Scientist: The target is a DUF1579 domain-containing protein from Chitinophaga, possibly just one domain of it: MENNIQRLKVFEGIWQTKGTGRQEPVITVEGTDTYKWFPGGHFMEHWVDVKMGKEHMQALEMISYDPEKKQFFLQYWNNTGSMSAMHGTVEGNSWTFFSETERGTFTFSADGRQITGTWEQSEDGGKTWKPWMDMVLTKTA

The starting binder is a nanobody, numbered sequentially along its chain: QVQLVESGGGLVQAGGSLRLSCAASGFNLSAFAMYWYRQAPGKEREWVAAIYVLSGDTEYADSVKGRFTISRDNAKNTVYLQMNSLKPEDTAVYYCYVSFFNRYWGQGTQVTVSA

Predicted complex (target, then binder):
Amino acid sequence: MENNIQRLKVFEGIWQTKGTGRQEPVITVEGTDTYKWFPGGHFMEHWVDVKMGKEHMQALEMISYDPEKKQFFLQYWNNTGSMSAMHGTVEGNSWTFFSETERGTFTFSADGRQITGTWEQSEDGGKTWKPWMDMVLTKTA
Amino acid sequence: QVQLVESGGGLVQAGGSLRLSCAASGFNLSAFAMYWYRQAPGKEREWVAAIYVLSGDTEYADSVKGRFTISRDNAKNTVYLQMNSLKPEDTAVYYCYVSFFNRYWGQGTQVTVSA
Repeated sequence: MENNIQRLKVFEGIWQTKGTGRQEPVITVEGTDTYKWFPGGHFMEHWVDVKMGKEHMQALEMISYDPEKKQFFLQYWNNTGSMSAMHGTVEGNSWTFFSETERGTFTFSADGRQITGTWEQSEDGGKTWKPWMDMVLTKTA
Repeated sequence: QVQLVESGGGLVQAGGSLRLSCAASGFNLSAFAMYWYRQAPGKEREWVAAIYVLSGDTEYADSVKGRFTISRDNAKNTVYLQMNSLKPEDTAVYYCYVSFFNRYWGQGTQVTVSA
């Protein structure tokens, strides 16, 4: 039997993150993303600690797998008091994270030490998508 | 259900003022950066102003700097755009927008500035 939650192992570790917005006001992202298993191995913790523009953003994301939808489920809370959720799928070394209005496509390098991706937004219910931020994560530990 | 509803647009003569409002429902705007964009006929939507969540700082596009002021009233769950010294070039549909992970646009409010 395939253990779908274990596919998240590719994320495990500490990543240096750089992001650049494509539109005014141009927002840069710089900091760390940390992935580690929650005790028991059924969930992955994702800690975000980045400077986004002038603001220091900190967040926890908990990642689970929904076998009924055959999708990952990502729940997010941050230091402004906001919370949200996304779904995720994976094919090969490419991951797609999405909500009603956002979609991120992230691809691992062959050695698994770099992730490159693009966040996109939709204003028409997913008919068209406009990229708004490019991301690079580089594994440091 | 998340909604952003703009109001306060209208017809105004050059040199005049308008105050736009954007009422948010379904979320607390105090937890997000809030933005105004505008779109003139035949042009791309362009950024006008931002108010940031943690710092409270504001930023403006060069074309409106010194004339427009963004503010928020968290108790009313509303963001504002005070537009002074209006020019015909400011004629556009104005949209409010909520940032990152909760990307929602309002339906827009028309501002028309006559010479």

Where do they meet?

Colleague: Mostly on the target's strands and adjoining loops. CDR1 and CDR2 lie around target Pro25, Glu55 and Thr80, while CDR3 reaches Tyr76, Glu102, Gln121 and Trp132. Framework residues also touch target Glu24 and Glu123. All structures and binding outcomes here are computational estimates, and none has been measured.

Scientist: What does Phe100→Asp/Arg103→Met in CDR3 do?

Colleague: The calculation favors it, making it the running best. Asp100 trades contact with target Met52 for a hydrogen bond to Ser82. Met103 gives up a salt bridge to target Glu102 but stays against Gln121 and Trp132, and its backbone bonds to Thr101. The binder's Phe32 now covers Met52, perhaps making a second ring there unnecessary.

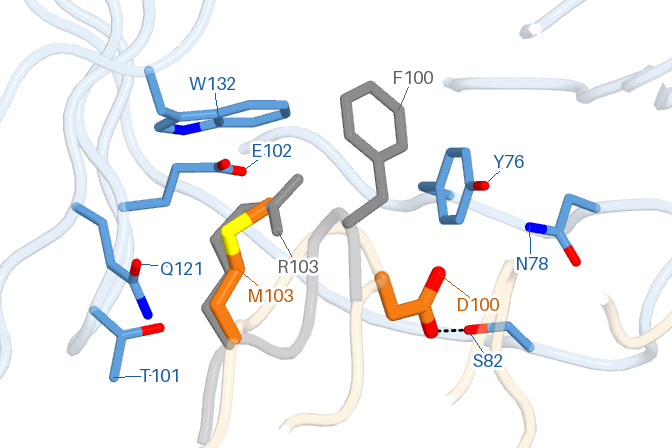
Phe100→Asp/Arg103→Met near target Ser82, Gln121 and Trp132, with old side chains gray, new ones orange and target residues blue. In every panel, a dashed line is a polar contact in that particular model; the text goes by what most predictions agree on, which may be fewer bonds.

Scientist: And Phe32→Val/Met103→Tyr on that design?

Colleague: That candidate is strongly disfavored, with no reliable binding arrangement predicted. In CDR1, Phe32 lies against target Ile27, Met52, Glu55 and Met57, a largely greasy patch that valine may be too short to span. Tyrosine could also fit poorly beside target Trp132.

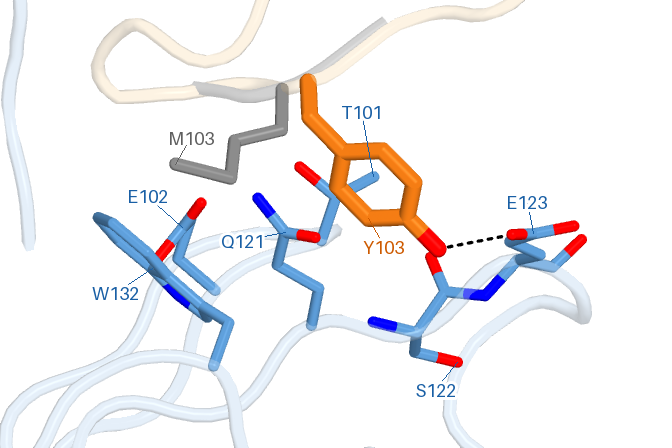
Met103→Tyr beside target Thr101, Gln121 and Trp132.

Scientist: How does Tyr97→Lys/Phe101→Ser fare?

Colleague: The calculation disfavors it heavily. Either residue at CDR3 position 97 only grazes target Gln121. Phe101, however, rests on target Tyr76, while serine finds no lasting partner, so the missing ring is the likelier cost.

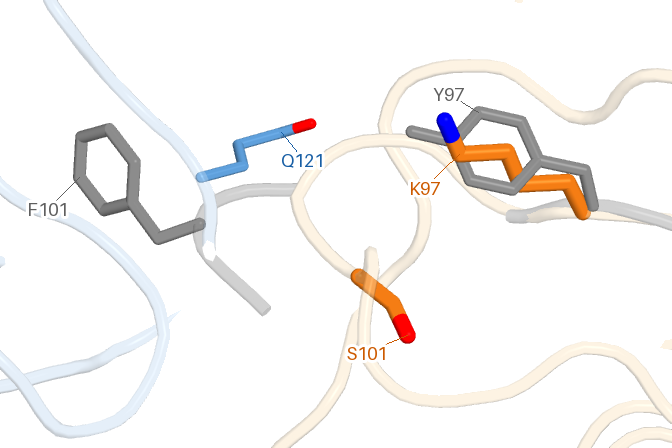
Tyr97→Lys/Phe101→Ser with target Gln121, the old binder overlaid on the new pose.

Scientist: What about Ser30→Asn/Phe32→Tyr/Asn102→Ser?

Colleague: It is disfavored. In CDR1, Asn30 loses serine's hydrogen bond to the backbone of target Thr80, and Tyr32 makes no stable contact. In CDR3, Ser102 drops asparagine's bonds to target Ser84 and Ser99. Any of these losses could contribute.

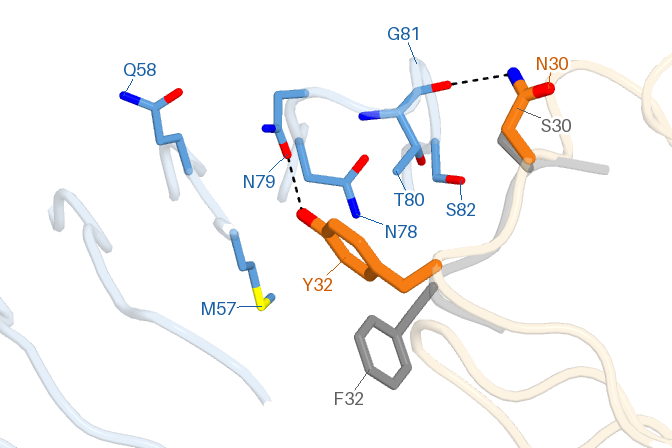
Ser30→Asn/Phe32→Tyr near target Met57, Thr80 and Ser82.

Scientist: Suppose Tyr97→Lys comes with Asp100→Glu.

Colleague: The calculation is about indifferent, so the running best stays. Lys97 again brushes target Gln121, and the longer Glu100 loses the hydrogen bond to Ser82 at little apparent cost. Since lysine is tolerated here, Phe101→Ser looks more responsible for the earlier drop.

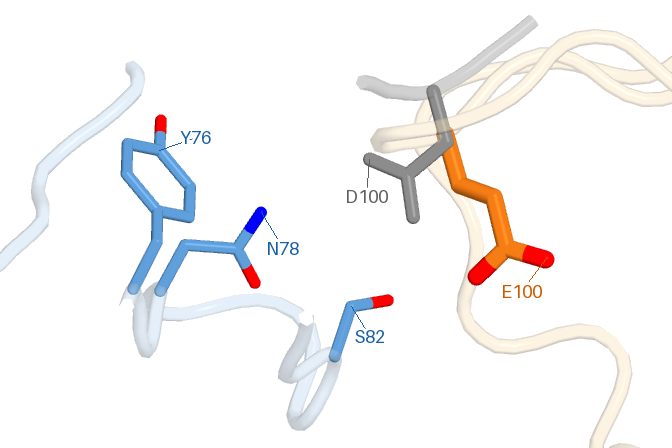
Asp100→Glu beside target Tyr76, Asn78 and Ser82.

Scientist: How about Tyr52→Asp/Phe101→Arg?

Colleague: This pair is favored and becomes the running best. Arg101 keeps contact with target Tyr76, adds Ser84 and Met86, and forms a salt bridge with Glu61. Its long stem and charged tip plausibly suit that mixed surface. In CDR2, Asp52 loses target Ile27 and puts negative charge near Glu55, so I suspect arginine supplies the gain, though it isn't isolated.

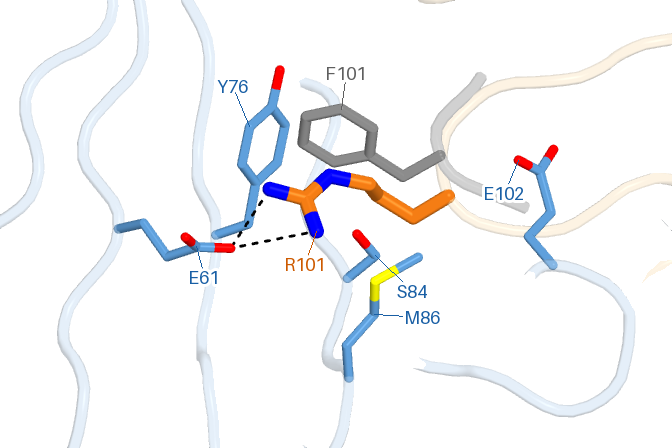
Phe101→Arg among target Glu61, Tyr76, Ser84 and Met86.

Scientist: From there, what comes of Ser30→Lys/Asn102→Tyr/Met103→His?

Colleague: It is sharply disfavored, and the prediction settles on no dependable pose. Ser30 only skims target Thr80, but Asn102 hydrogen-bonds to Ser99 and Thr101, and Met103 lies along Thr101, Gln121 and Glu123. With no new contacts to inspect, the cause is unclear.

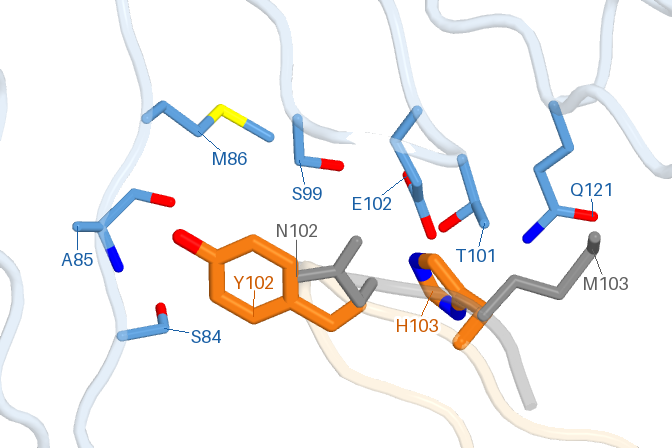
Asn102→Tyr/Met103→His near target Ser99, Thr101 and Gln121, the variant overlaid on the earlier design's pose.

Scientist: And Asp52→Tyr/Asn102→Tyr/Met103→His?

Colleague: Favored by the calculation, it takes over as the running best. Tyr52 regains target Ile27 and removes a like charge beside Glu55. Tyr102 switches its hydrogen bonding to target Ser82. His103 nestles against Thr101 and Gln121 and hydrogen-bonds to target Glu102 and Trp132, as a compact polar ring can. The previous candidate shares both CDR3 mutations, so its result appears to depend on Lys30, Asp52 or both.

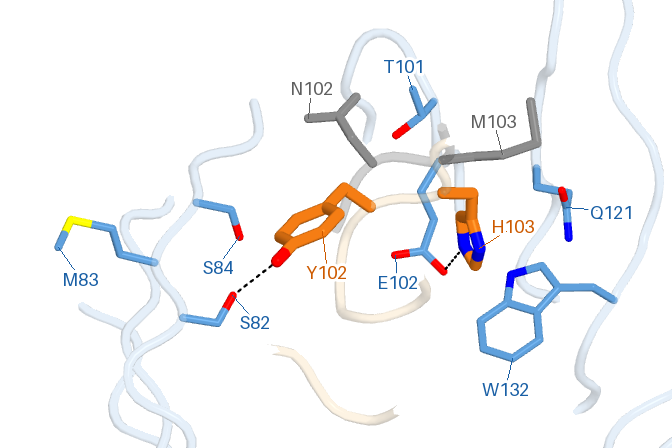
Asn102→Tyr/Met103→His near target Ser82, Glu102 and Trp132.

Scientist: What if that design takes Tyr52→Ile/Asp100→Leu?

Colleague: The calculation disfavors it by a wide margin and finds no trustworthy complex. Leucine cannot reproduce the hydrogen bond Asp100 now makes to target Asn78, and isoleucine may fit Ile27 and Glu55 less well than a flat ring. Their effects can't be separated.

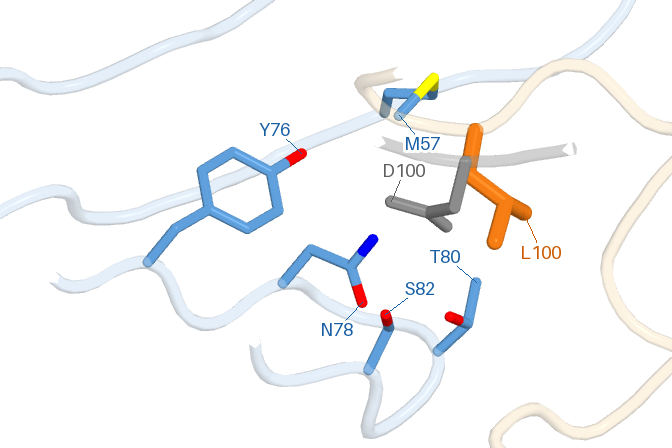
Asp100→Leu near target Tyr76, Asn78 and Ser82.

Scientist: Where does Ser55→Tyr/Arg101→Val land?

Colleague: It is strongly disfavored. Val101 still touches target Tyr76 but cannot form the salt bridge to Glu61. In CDR2, Tyr55 keeps the backbone bond to target Glu55 while losing serine's side-chain bond. Both mutations thus remove a polar link to a glutamate, which may explain the drop.

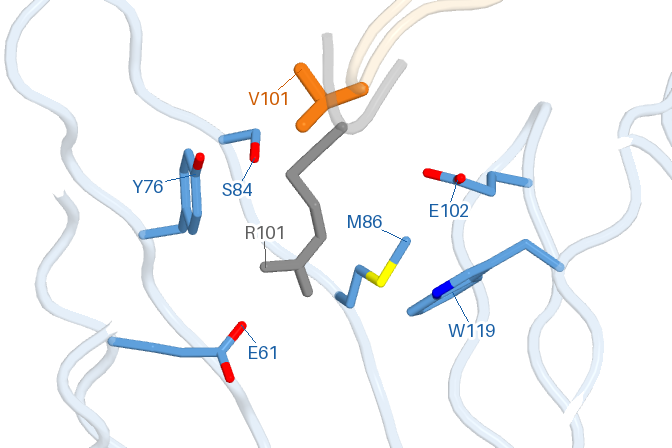
Arg101→Val among target Glu61, Tyr76 and Ser84.

Scientist: What happens with Tyr102→Ser/His103→Arg?

Colleague: The calculation goes heavily against it. Ser102 loses the bond to target Ser82 and finds no steady replacement. Arg103 restores the original salt bridge to target Glu102 but forfeits histidine's bonds to Thr101 and Trp132. Charge pairing apparently doesn't make up for these losses.

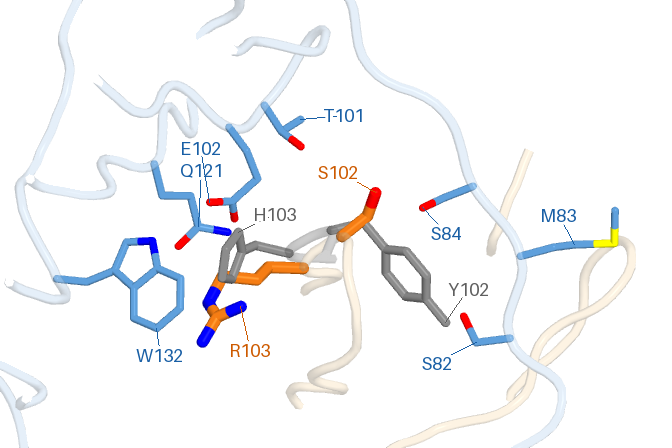
Tyr102→Ser/His103→Arg near target Ser82, Glu102 and Trp132.

Scientist: And Phe32→Pro/Leu54→Asp?

Colleague: Strongly disfavored, it yields no convincing pose. Phe32 and CDR2's Leu54 both lie against target Glu55 and Met57, and leucine also reaches Asn79 and Thr80. Proline removes the aromatic ring and constrains the loop, while aspartate would probably bring negative charge close to Glu55.

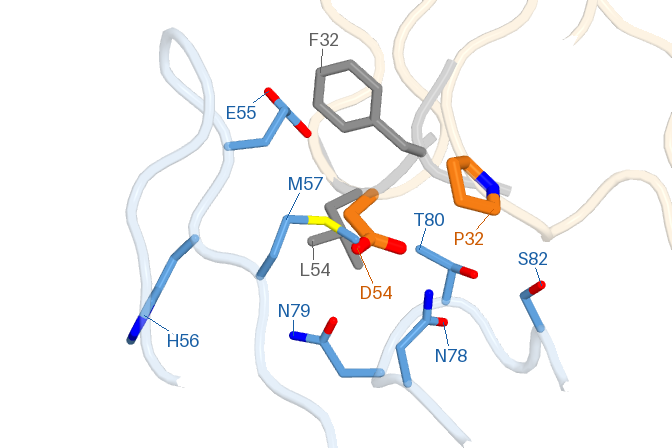
Phe32→Pro/Leu54→Asp near target Glu55, Met57 and Thr80, the variant overlaid on the earlier design's pose.

Scientist: How is Tyr35→Phe/Tyr52→Val/Tyr97→Gly judged?

Colleague: The calculation disfavors it severely, leaving the docking uncertain. In the running best, CDR1's Tyr35 rests on target Pro25, Tyr52 meets Ile27 and Glu55, and Tyr97 hydrogen-bonds to Gln121. Phenylalanine keeps a ring, so the two larger truncations seem the likelier causes.

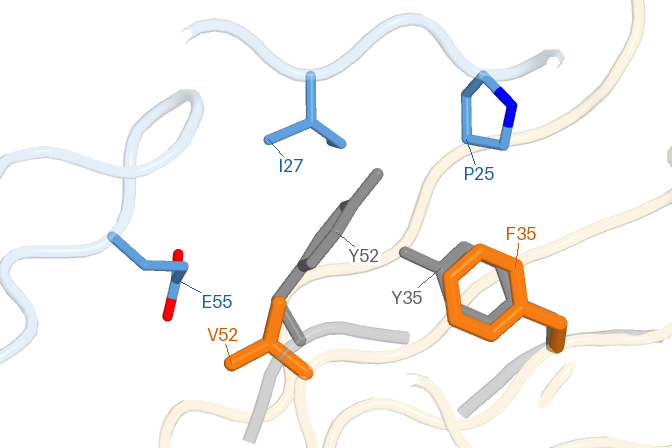
Tyr35→Phe/Tyr52→Val near target Pro25, Ile27 and Glu55, the variant overlaid on the earlier design's pose.

Scientist: What of Phe32→Tyr/Tyr35→Ile?

Colleague: It is disfavored by a large margin. Tyr32 keeps phenylalanine's partners and adds a hydrogen bond to the backbone of target Met52, and Ile35 still touches Pro25. Elsewhere, some hydrogen bonds to target Thr80 and Ser82 are exchanged for others. These contacts don't account for so large a drop.

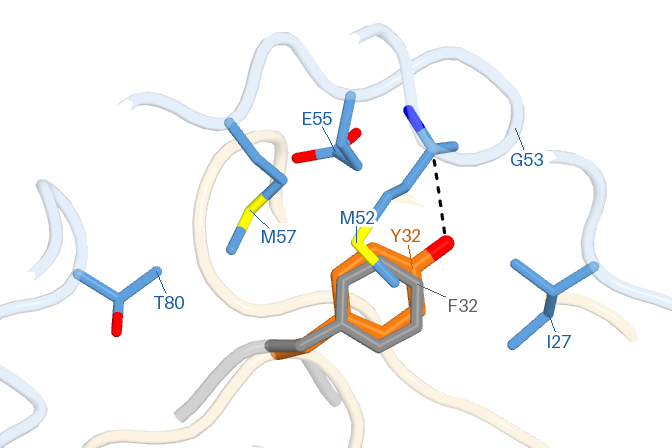
Phe32→Tyr among target Ile27, Met52, Glu55 and Met57.

Scientist: How does Tyr35→Lys/Leu54→Phe compare?

Colleague: The calculation strongly disfavors it and cannot place the binder with confidence. Lysine replaces the ring against target Pro25 with a flexible, charged chain. Phenylalanine stays hydrophobic but may be the wrong shape for leucine's spot by target Met57 and Thr80.

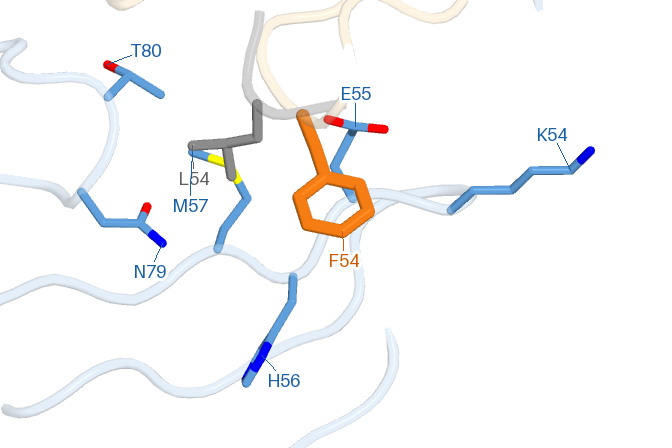
Leu54→Phe near target Glu55, Met57 and Thr80, the variant overlaid on the earlier design's pose.

Scientist: And Leu54→Thr/Asp100→His?

Colleague: That pair is disfavored. Thr54 gains hydrogen bonds to target Glu55 and the His56 backbone but loses leucine's contacts with Met57, Asn79 and Thr80. His100 exchanges the bond to target Asn78 for contact with Met52, which the binder's Phe32 leaves. The new bonds seem not to repay the lost packing.

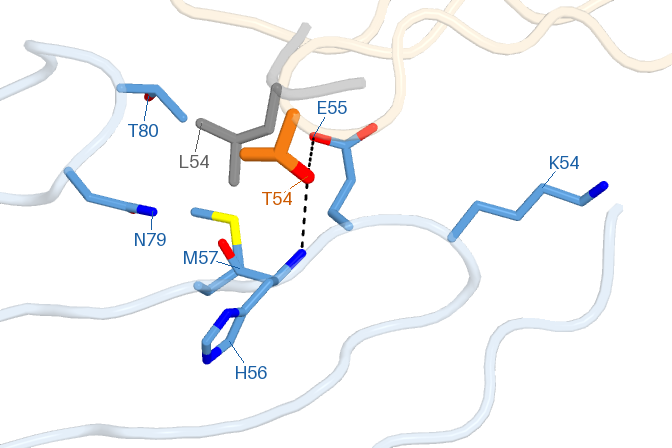
Leu54→Thr near target Glu55, His56 and Met57.

Scientist: What does Ala31→Tyr/Tyr97→Asp give?

Colleague: A heavily disfavored candidate, with no credible predicted pose. Ala31 in CDR1 bonds through its backbone to target Thr80, and a bulky ring might crowd that close approach. Aspartate may be too short to keep Tyr97's bond to target Gln121.

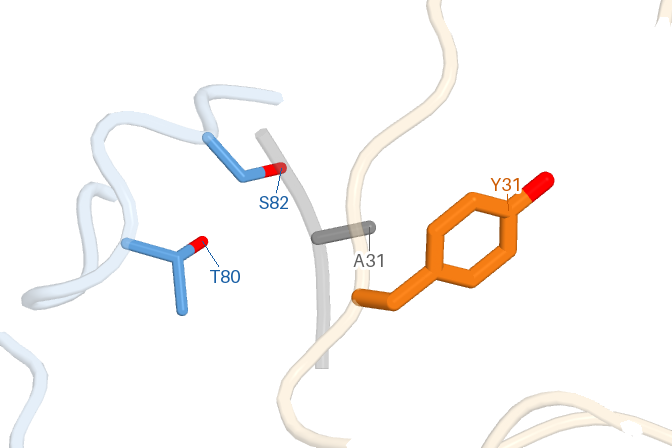
Ala31→Tyr beside target Thr80 and Ser82.

Scientist: And Tyr35→Trp/Leu54→Gln?

Colleague: The calculation disfavors it greatly, and no firm arrangement emerges. Tryptophan may be too large against target Pro25, and glutamine puts a polar group where leucine covers Met57. Either could be responsible.

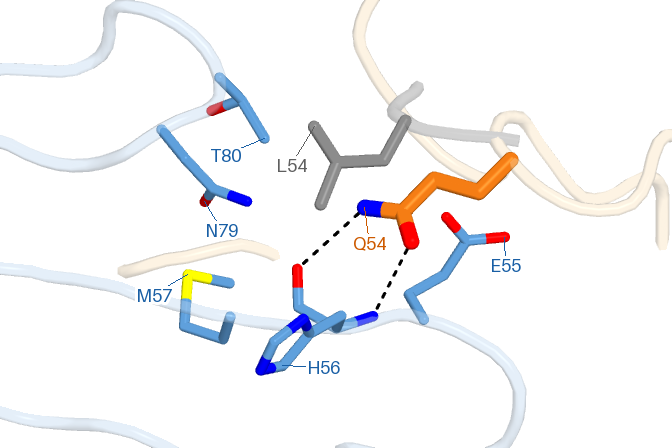
Leu54→Gln near target Glu55, Met57 and Thr80.

Scientist: Which design comes out best overall?

Colleague: The one carrying Phe100→Asp/Phe101→Arg/Asn102→Tyr/Arg103→His relative to the start, with Tyr52 restored. The calculation favors it strongly over the starting nanobody and predicts its interface with confidence.

Its sequence is: QVQLVESGGGLVQAGGSLRLSCAASGFNLSAFAMYWYRQAPGKEREWVAAIYVLSGDTEYADSVKGRFTISRDNAKNTVYLQMNSLKPEDTAVYYCYVSDRYHYWGQGTQVTVSA

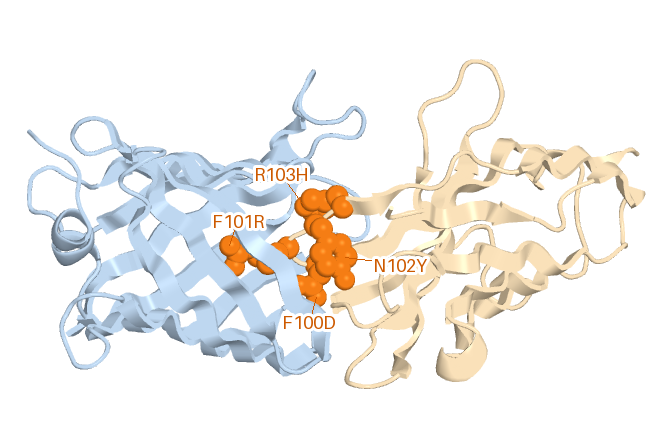
The whole final complex, with the target pale blue, the binder pale orange and side chains that differ from the start as orange spheres.

Scientist: So what does this target want from a binder?

Colleague: The predictions favor a CDR3 that combines packing with polar bonds. That means a long, positive Arg101 reaching past target Tyr76 to Glu61, and a compact, hydrogen-bonding His103 by target Glu102 and Trp132. Alongside them, Asp100 bonds to target Asn78, Tyr102 to Ser82 and Tyr97 to Gln121.

In CDR1 and CDR2, they favor hydrophobic cover: Phe32 and Leu54 over target Met57 and its neighbors, Tyr52 against Ile27, and Tyr35 against Pro25. Small residues at binder positions 30, 31 and 55 leave room for close hydrogen bonds. The unchanged framework residues Tyr37, Arg45, Trp47 and Trp105 add support around target Glu24 and Glu123.

The predictions argue against short side chains at binder position 101, serine at 102, and replacing Phe32, Tyr35 or Leu54, even with similar residues. Because the mutations always come in combination, these preferences describe the set more securely than any single position.